The target is a Pseudomonadota response regulator with CheY-like receiver, AAA-type ATPase and DNA-binding domains.

Target sequence: MINVLIVDDDELFRAMLEEMVRREGYQVRAVTNGNEALLAIARQPPDLIITDILMPEKDGIELIAELAQRDSRIPIIAVSGGRRAISLEFNLESAALMGVRATLPKPFTRDALRRAIAEALQ

Starting nanobody, numbered sequentially rather than by an antibody scheme: QVQLVESGGGLVQAGGSLRLSCAASESISSLGAMGWFRQAPGPEREFVATINIGDDSTYYRNSVKGRFTISRDNAKNTVYLQMNNMKPEDTAVYYCAAVRKLEPYVIRPPRYWGQGTQVTVSS

Computed backbone of the complex, before any changes:
Amino acid sequence: MINVLIVDDDELFRAMLEEMVRREGYQVRAVTNGNEALLAIARQPPDLIITDILMPEKDGIELIAELAQRDSRIPIIAVSGGRRAISLEFNLESAALMGVRATLPKPFTRDALRRAIAEALQ
Amino acid sequence: QVQLVESGGGLVQAGGSLRLSCAASESISSLGAMGWFRQAPGPEREFVATINIGDDSTYYRNSVKGRFTISRDNAKNTVYLQMNNMKPEDTAVYYCAAVRKLEPYVIRPPRYWGQGTQVTVSS
Repeated sequence: MINVLIVDDDELFRAMLEEMVRREGYQVRAVTNGNEALLAIARQPPDLIITDILMPEKDGIELIAELAQRDSRIPIIAVSGGRRAISLEFNLESAALMGVRATLPKPFTRDALRRAIAEALQ
Repeated sequence: QVQLVESGGGLVQAGGSLRLSCAASESISSLGAMGWFRQAPGPEREFVATINIGDDSTYYRNSVKGRFTISRDNAKNTVYLQMNNMKPEDTAVYYCAAVRKLEPYVIRPPRYWGQGTQVTVSS
């Protein structure tokens, strides 16, 4: 059974994303920040991480950088809040440079999420 | 296809400094981010530093924070890694890397790599 970890500080989006991932047949956990994510990973490594990197503290980018420095091979999908915010878009390029498997702008459809998950797990 | 060429590697004594350069074959304004990775014998390439071309935000591996600085010169299409207070564990082949500006939905965004430049820190 594929286990997915969601990292997002937005309560409504996090709950919606959790339900979307569960409906695709995955086991899912959700946490609110990078520190909680690191604890969750240590307790039970997920098969996939979906993290929002478009937060004021850049917490998602710091999580990605921390996992990279630990030589983690867990695939990561980076999620953004939109393309019109210039610093938010640039954070996605930094995530891509660090090796995330996909970038996915908010809002996204169930079909786009399903395709991103399938490609990230390959 | 972005080509990246590293230069500035060499031998340096512990505590010394070295500056790496990475020249891009095209204007770095067409890129989204650039950075440095390194590979010592054994493990895979490890992240060292990144700079986002649009807003100059930077991220560093914890073991190099305060010692290494990434910067850029748009006129020369070049990114630099200033390495100060170098230690033997910094010995590695250093690779420059880049990604293009991303479209809204990207699967497996390609990363472009240089050929690498050797940095050796002697005690």

All structures and binding effects described here are computed, not measured.

The first variant, A33D/N52R, is predicted to weaken binding greatly. In the starting nanobody, Ala33 of CDR1 rests against target Glu93 and Leu97, while Asn52 of CDR2 hydrogen-bonds to target Ser94 and the Phe90 backbone. The variant cannot be placed reliably on the target. Aspartate may repel Glu93, and arginine may be too long to replace those hydrogen bonds, but their effects cannot be separated. The starting design remains the baseline.

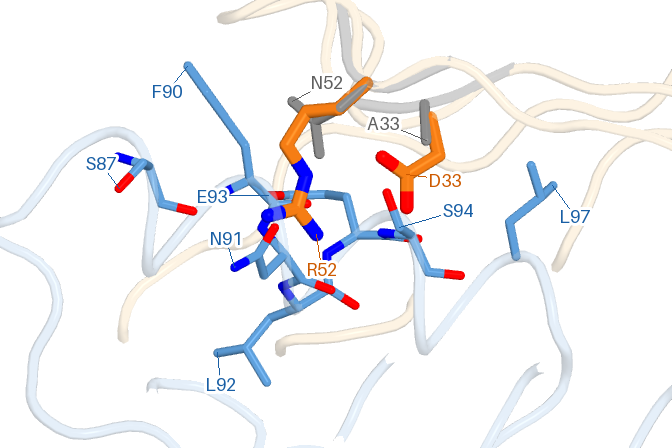
N52R and A33D laid onto the earlier pose near target Phe90, Glu93, Ser94 and Leu97, with old side chains gray, new ones orange and target residues blue. Throughout, dashed lines are the polar contacts of just the one model drawn; a bond that most other predictions lack is treated as absent in the text.

L102K/R111S is strongly disfavored by the calculation. Both swaps fall in CDR3, where Leu102 lies against target Leu92, Glu93 and Thr103, and Arg111 contacts target Leu97 and hydrogen-bonds to its backbone. No dependable complex emerges. Plausibly, lysine is a poor substitute for leucine's branched, nonpolar surface, and serine is too short to reach Leu97.

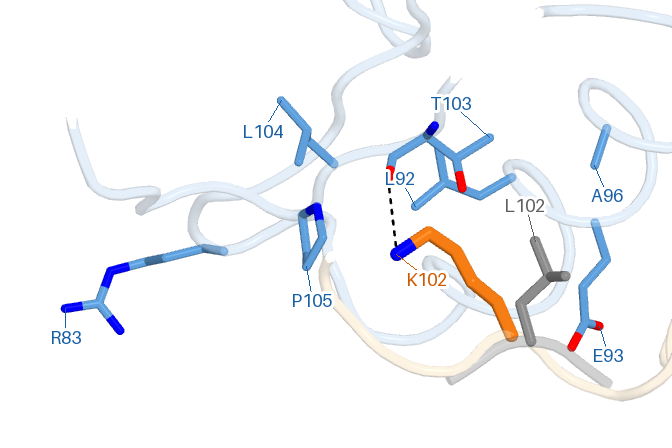
L102K with target Leu92, Glu93, Ala96 and Thr103.

With A97Y, computed binding goes down sharply. The binder's Ala97, at the base of CDR3, only grazes the target's Leu97. The variant's binding geometry is uncertain, but a likely explanation is that an aromatic ring does not fit where a methyl group sat.

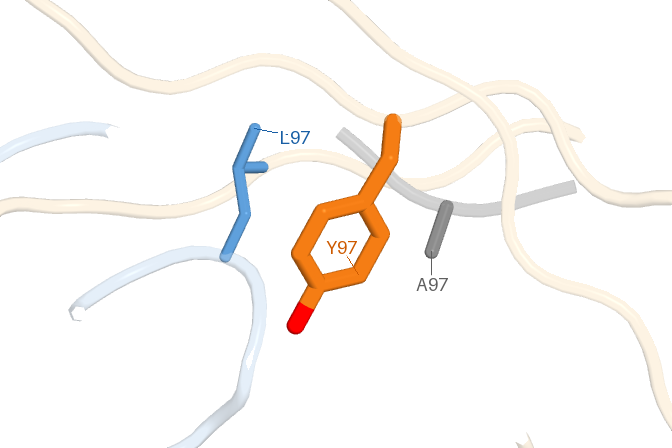
The binder's A97Y swap beside target Leu97.

P110E is predicted to strengthen binding and becomes the baseline. Neither proline nor glutamate at this CDR3 position keeps a consistent contact with the target, so the contacts do not explain the gain.

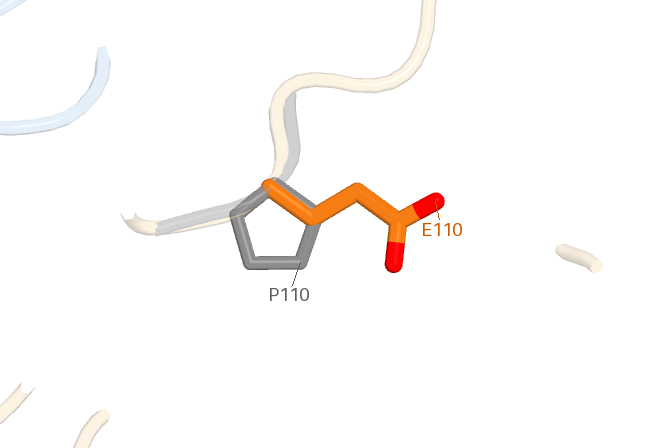
P110E, with no target residue near enough to draw.

For V99A/R111Q, predicted binding is reduced. Val99 in CDR3 fits against target Glu93, Ala96 and Leu97, which the smaller alanine hardly reaches. Binder Gln111 hydrogen-bonds to the backbone of target Ala96 but gives up arginine's hold on Leu97. Contacts shift elsewhere too, including a new salt bridge from binder Arg61 to target Asp71. The looser fit around Leu97 probably outweighs such gains, and both swaps are dropped.

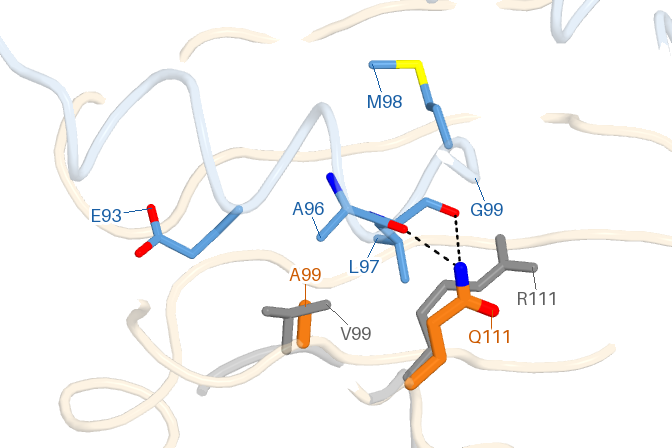
R111Q and V99A around target Glu93, Ala96 and Leu97.

The S57D/I107L variant is predicted to bind more tightly. In CDR3, Leu107 keeps isoleucine's contacts with target Ala116 and Glu119 and adds Arg115, suggesting that its different branching suits this helix. In CDR2, Ser57 brushes target Asn91, whereas Asp57 has no regular partner. Binder Arg61 also gains a salt bridge to target Asp71, and binder Arg108 settles against target Glu119. Neither swap can be credited alone, and both join the baseline.

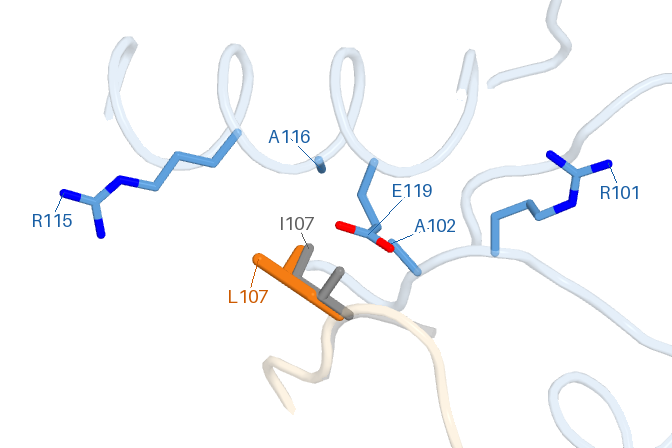
I107L beside target Arg115, Ala116 and Glu119.

G32L/L102P brings a large drop in computed binding. Gly32 in CDR1 sits just within reach of target Glu93, to which binder Leu102 makes a backbone hydrogen bond. The variant has no trustworthy placement. Proline lacks an amide hydrogen and restricts the backbone, so it could disrupt that bond, while leucine at position 32 could crowd the same spot.

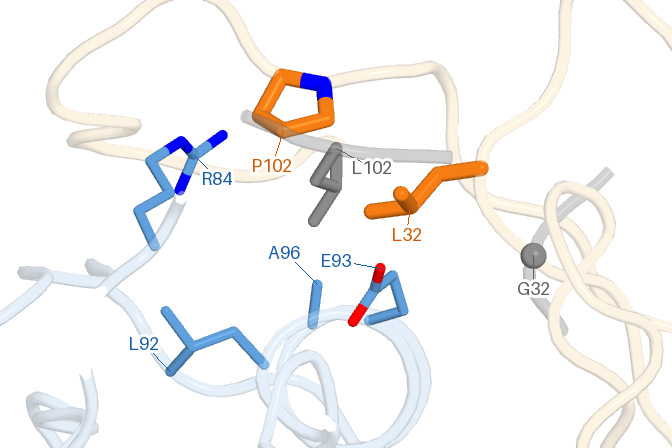
L102P and G32L near target Leu92, Glu93 and Ala96.

The calculation disfavors K101R/R111N. At CDR3 position 101, lysine and arginine alike only skim target Glu93. Binder Asn111 still touches target Leu97 but loses the hydrogen bond to its backbone. That loss is the more visible explanation, though the pairing leaves the cause open.

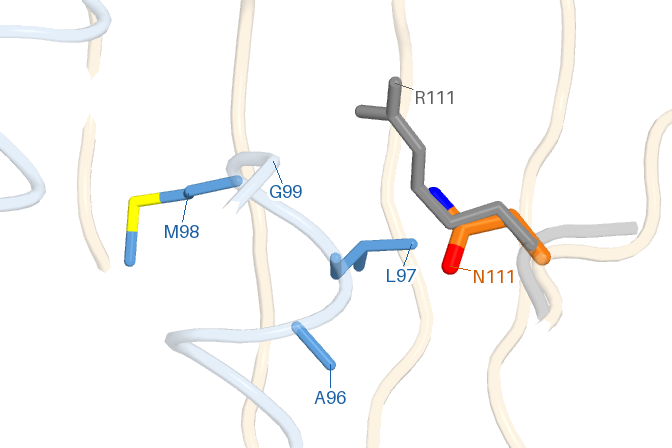
R111N with target Ala96, Leu97, Met98 and Gly99.

With P104G/Y105V, predicted binding is improved, and both CDR3 swaps enter the baseline. Gly104 gives up proline's backbone hydrogen bond to target Thr103 and most of its contact with target Pro105. Binder Val105 keeps tyrosine's contacts with target Leu104 and Ala112, but not Pro105. Meanwhile, binder Leu102 regains contact with target Leu92 and Thr103. A slimmer, more flexible loop may let this neighbor seat better.

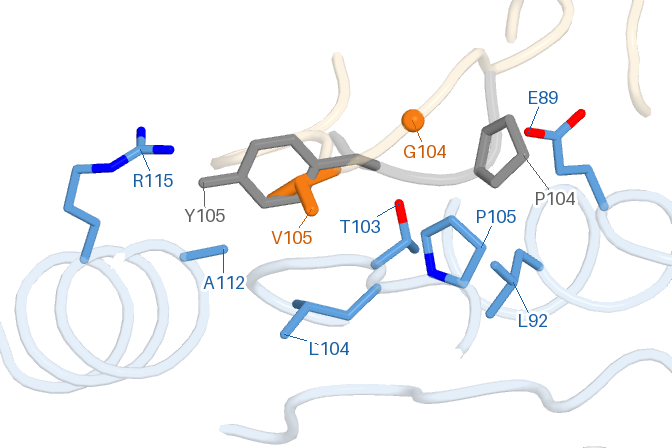
The binder's Y105V and P104G swaps near target Thr103, Leu104, Pro105 and Ala112.

G35M/Y59L is predicted to bind far more weakly. Met35 in CDR1 reaches target Leu97 and Met98, and Leu59 in CDR2 retains tyrosine's contact with target Ile61. However, binder Phe37 and Thr50 both lose target Leu97, and binder Val99 loses target Ala96. Methionine may be displacing residues that already fit well, although Y59L could also contribute.

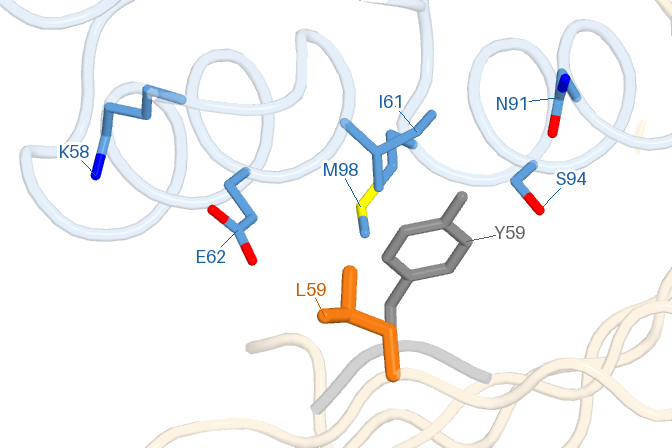
Y59L near target Ile61, Asn91 and Met98.

Computed binding falls steeply with T50W/R111T. Thr50 in CDR2 touches target Leu97, while tryptophan spreads across Ile61, Ser94, Leu97 and Met98. At the same time, binder Tyr59 loses target Ile61, and binder Thr111 lacks arginine's hydrogen bond to the target backbone. Crowding by the ring, the missing bond or both may be responsible. Touching more of the target does not guarantee a better design.

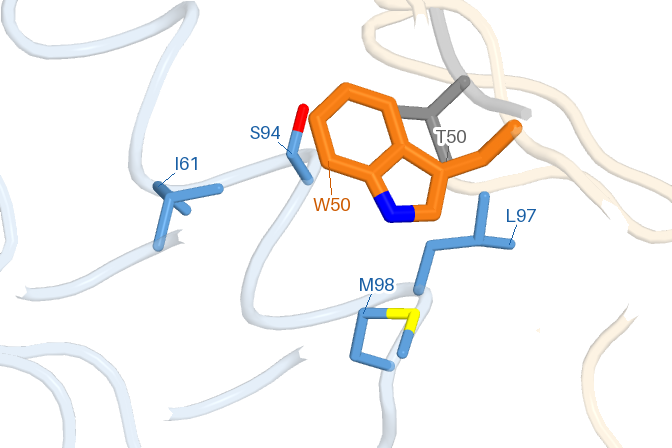
T50W among target Ile61, Ser94, Leu97 and Met98.

N52D/G104P is heavily disfavored by the calculation. Binder Asn52 lies against target Phe90 and hydrogen-bonds to its backbone. Aspartate loses both interactions and puts a negative charge near target Glu93, a plausible penalty for replacing an amide with an acid. Binder Pro104 recovers contact with target Pro105, but may also undo part of the earlier gain in that loop.

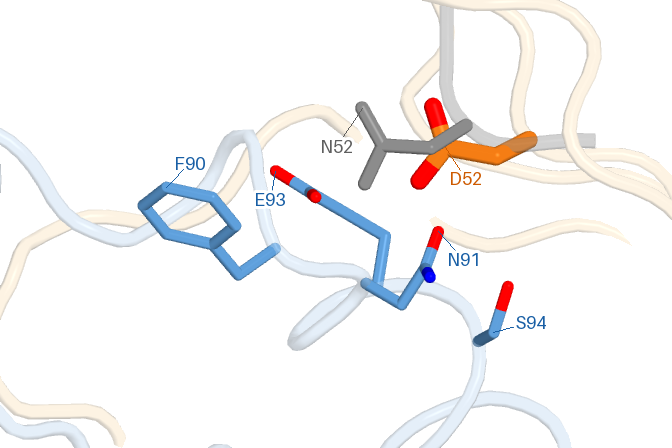
N52D beside target Phe90, Asn91, Glu93 and Ser94.

G104M alone greatly reduces predicted binding. Like glycine, methionine makes only marginal contact with target Thr103 and Pro105, so the contacts offer no explanation. The loop may need a shape that glycine, and to some extent proline, accommodates more readily.

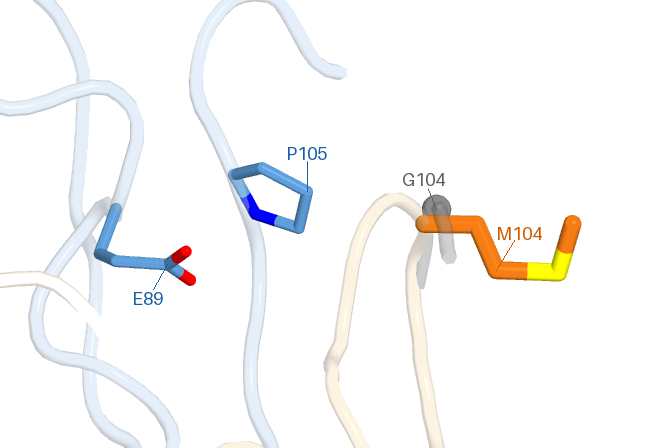
G104M near target Glu89 and Pro105.

After G32K/G54V, predicted binding is essentially unchanged, and the baseline stays. Both glycines have only glancing contacts, whereas Lys32 meets target Glu93 and Val54, in CDR2, meets target Glu89. Binder Asn52, however, trades its interactions with target Phe90 for a hydrogen bond to Asn91. The gains and losses may cancel.

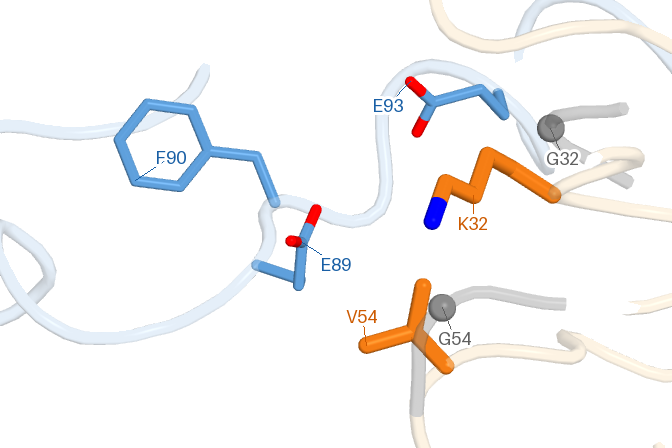
G32K and G54V with target Glu89, Phe90 and Glu93.

V99R is predicted to weaken binding severely. Arginine touches the same target residues as valine, namely Glu93, Ala96 and Leu97, so lost partners are not the explanation. No salt bridge to Glu93 appears, and a long, charged side chain is probably costly in this largely nonpolar spot.

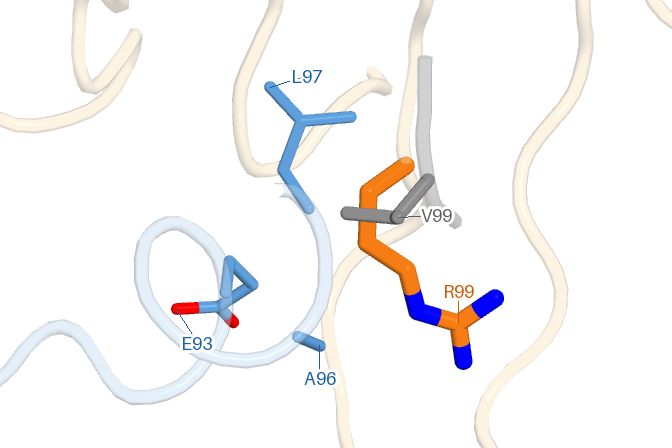
V99R against target Glu93, Ala96 and Leu97.

The best design carries S57D/P104G/Y105V/I107L/P110E and is predicted to bind much more tightly than the start, with a confidently modelled interface.

Final sequence: QVQLVESGGGLVQAGGSLRLSCAASESISSLGAMGWFRQAPGPEREFVATINIGDDDTYYRNSVKGRFTISRDNAKNTVYLQMNNMKPEDTAVYYCAAVRKLEGVVLRPERYWGQGTQVTVSS

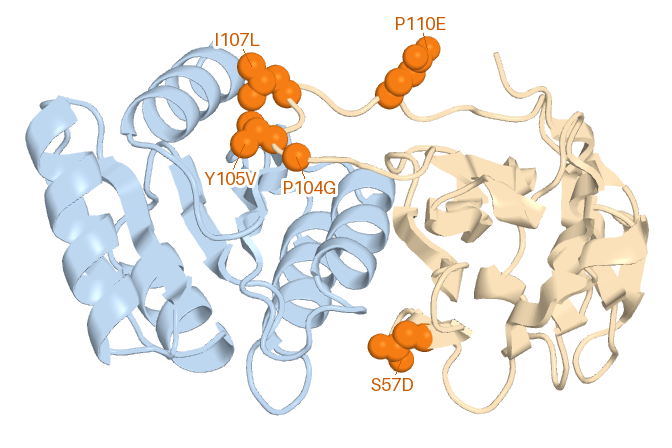
The final complex, with the target pale blue, the binder pale orange and side chains that differ from the start shown as orange spheres.

The predictions favor a close, mostly nonpolar fit around the target helix bearing Glu93, Ala96, Leu97 and Met98. The binder supplies it through compact Ala33, Thr50, Val99 and Pro109, the framework rings of Phe37 and Phe47, and Leu102. They also favor keeping hydrogen-bond donors for the target backbone: a neutral amide at binder position 52 for Phe90, and a long arginine at 111 for Leu97, though both were only changed in paired swaps.

Along CDR3, the favored design pairs the backbones of Val106 and Arg108 with those of target Thr103 and Arg101, and Arg108 forms a salt bridge with target Glu119. It has glycine at 104, aliphatic side chains at 105 and 107 facing target Ala112 and Ala116, and glutamate at 110 despite its lack of a steady partner.

The calculations argue most directly against tyrosine at binder position 97, arginine at 99 and methionine at 104. Paired swaps also suggest avoiding charge at 33, 52 and 102, proline at 102, and bulk at 35 and 50, where new contacts come with the loss of existing ones.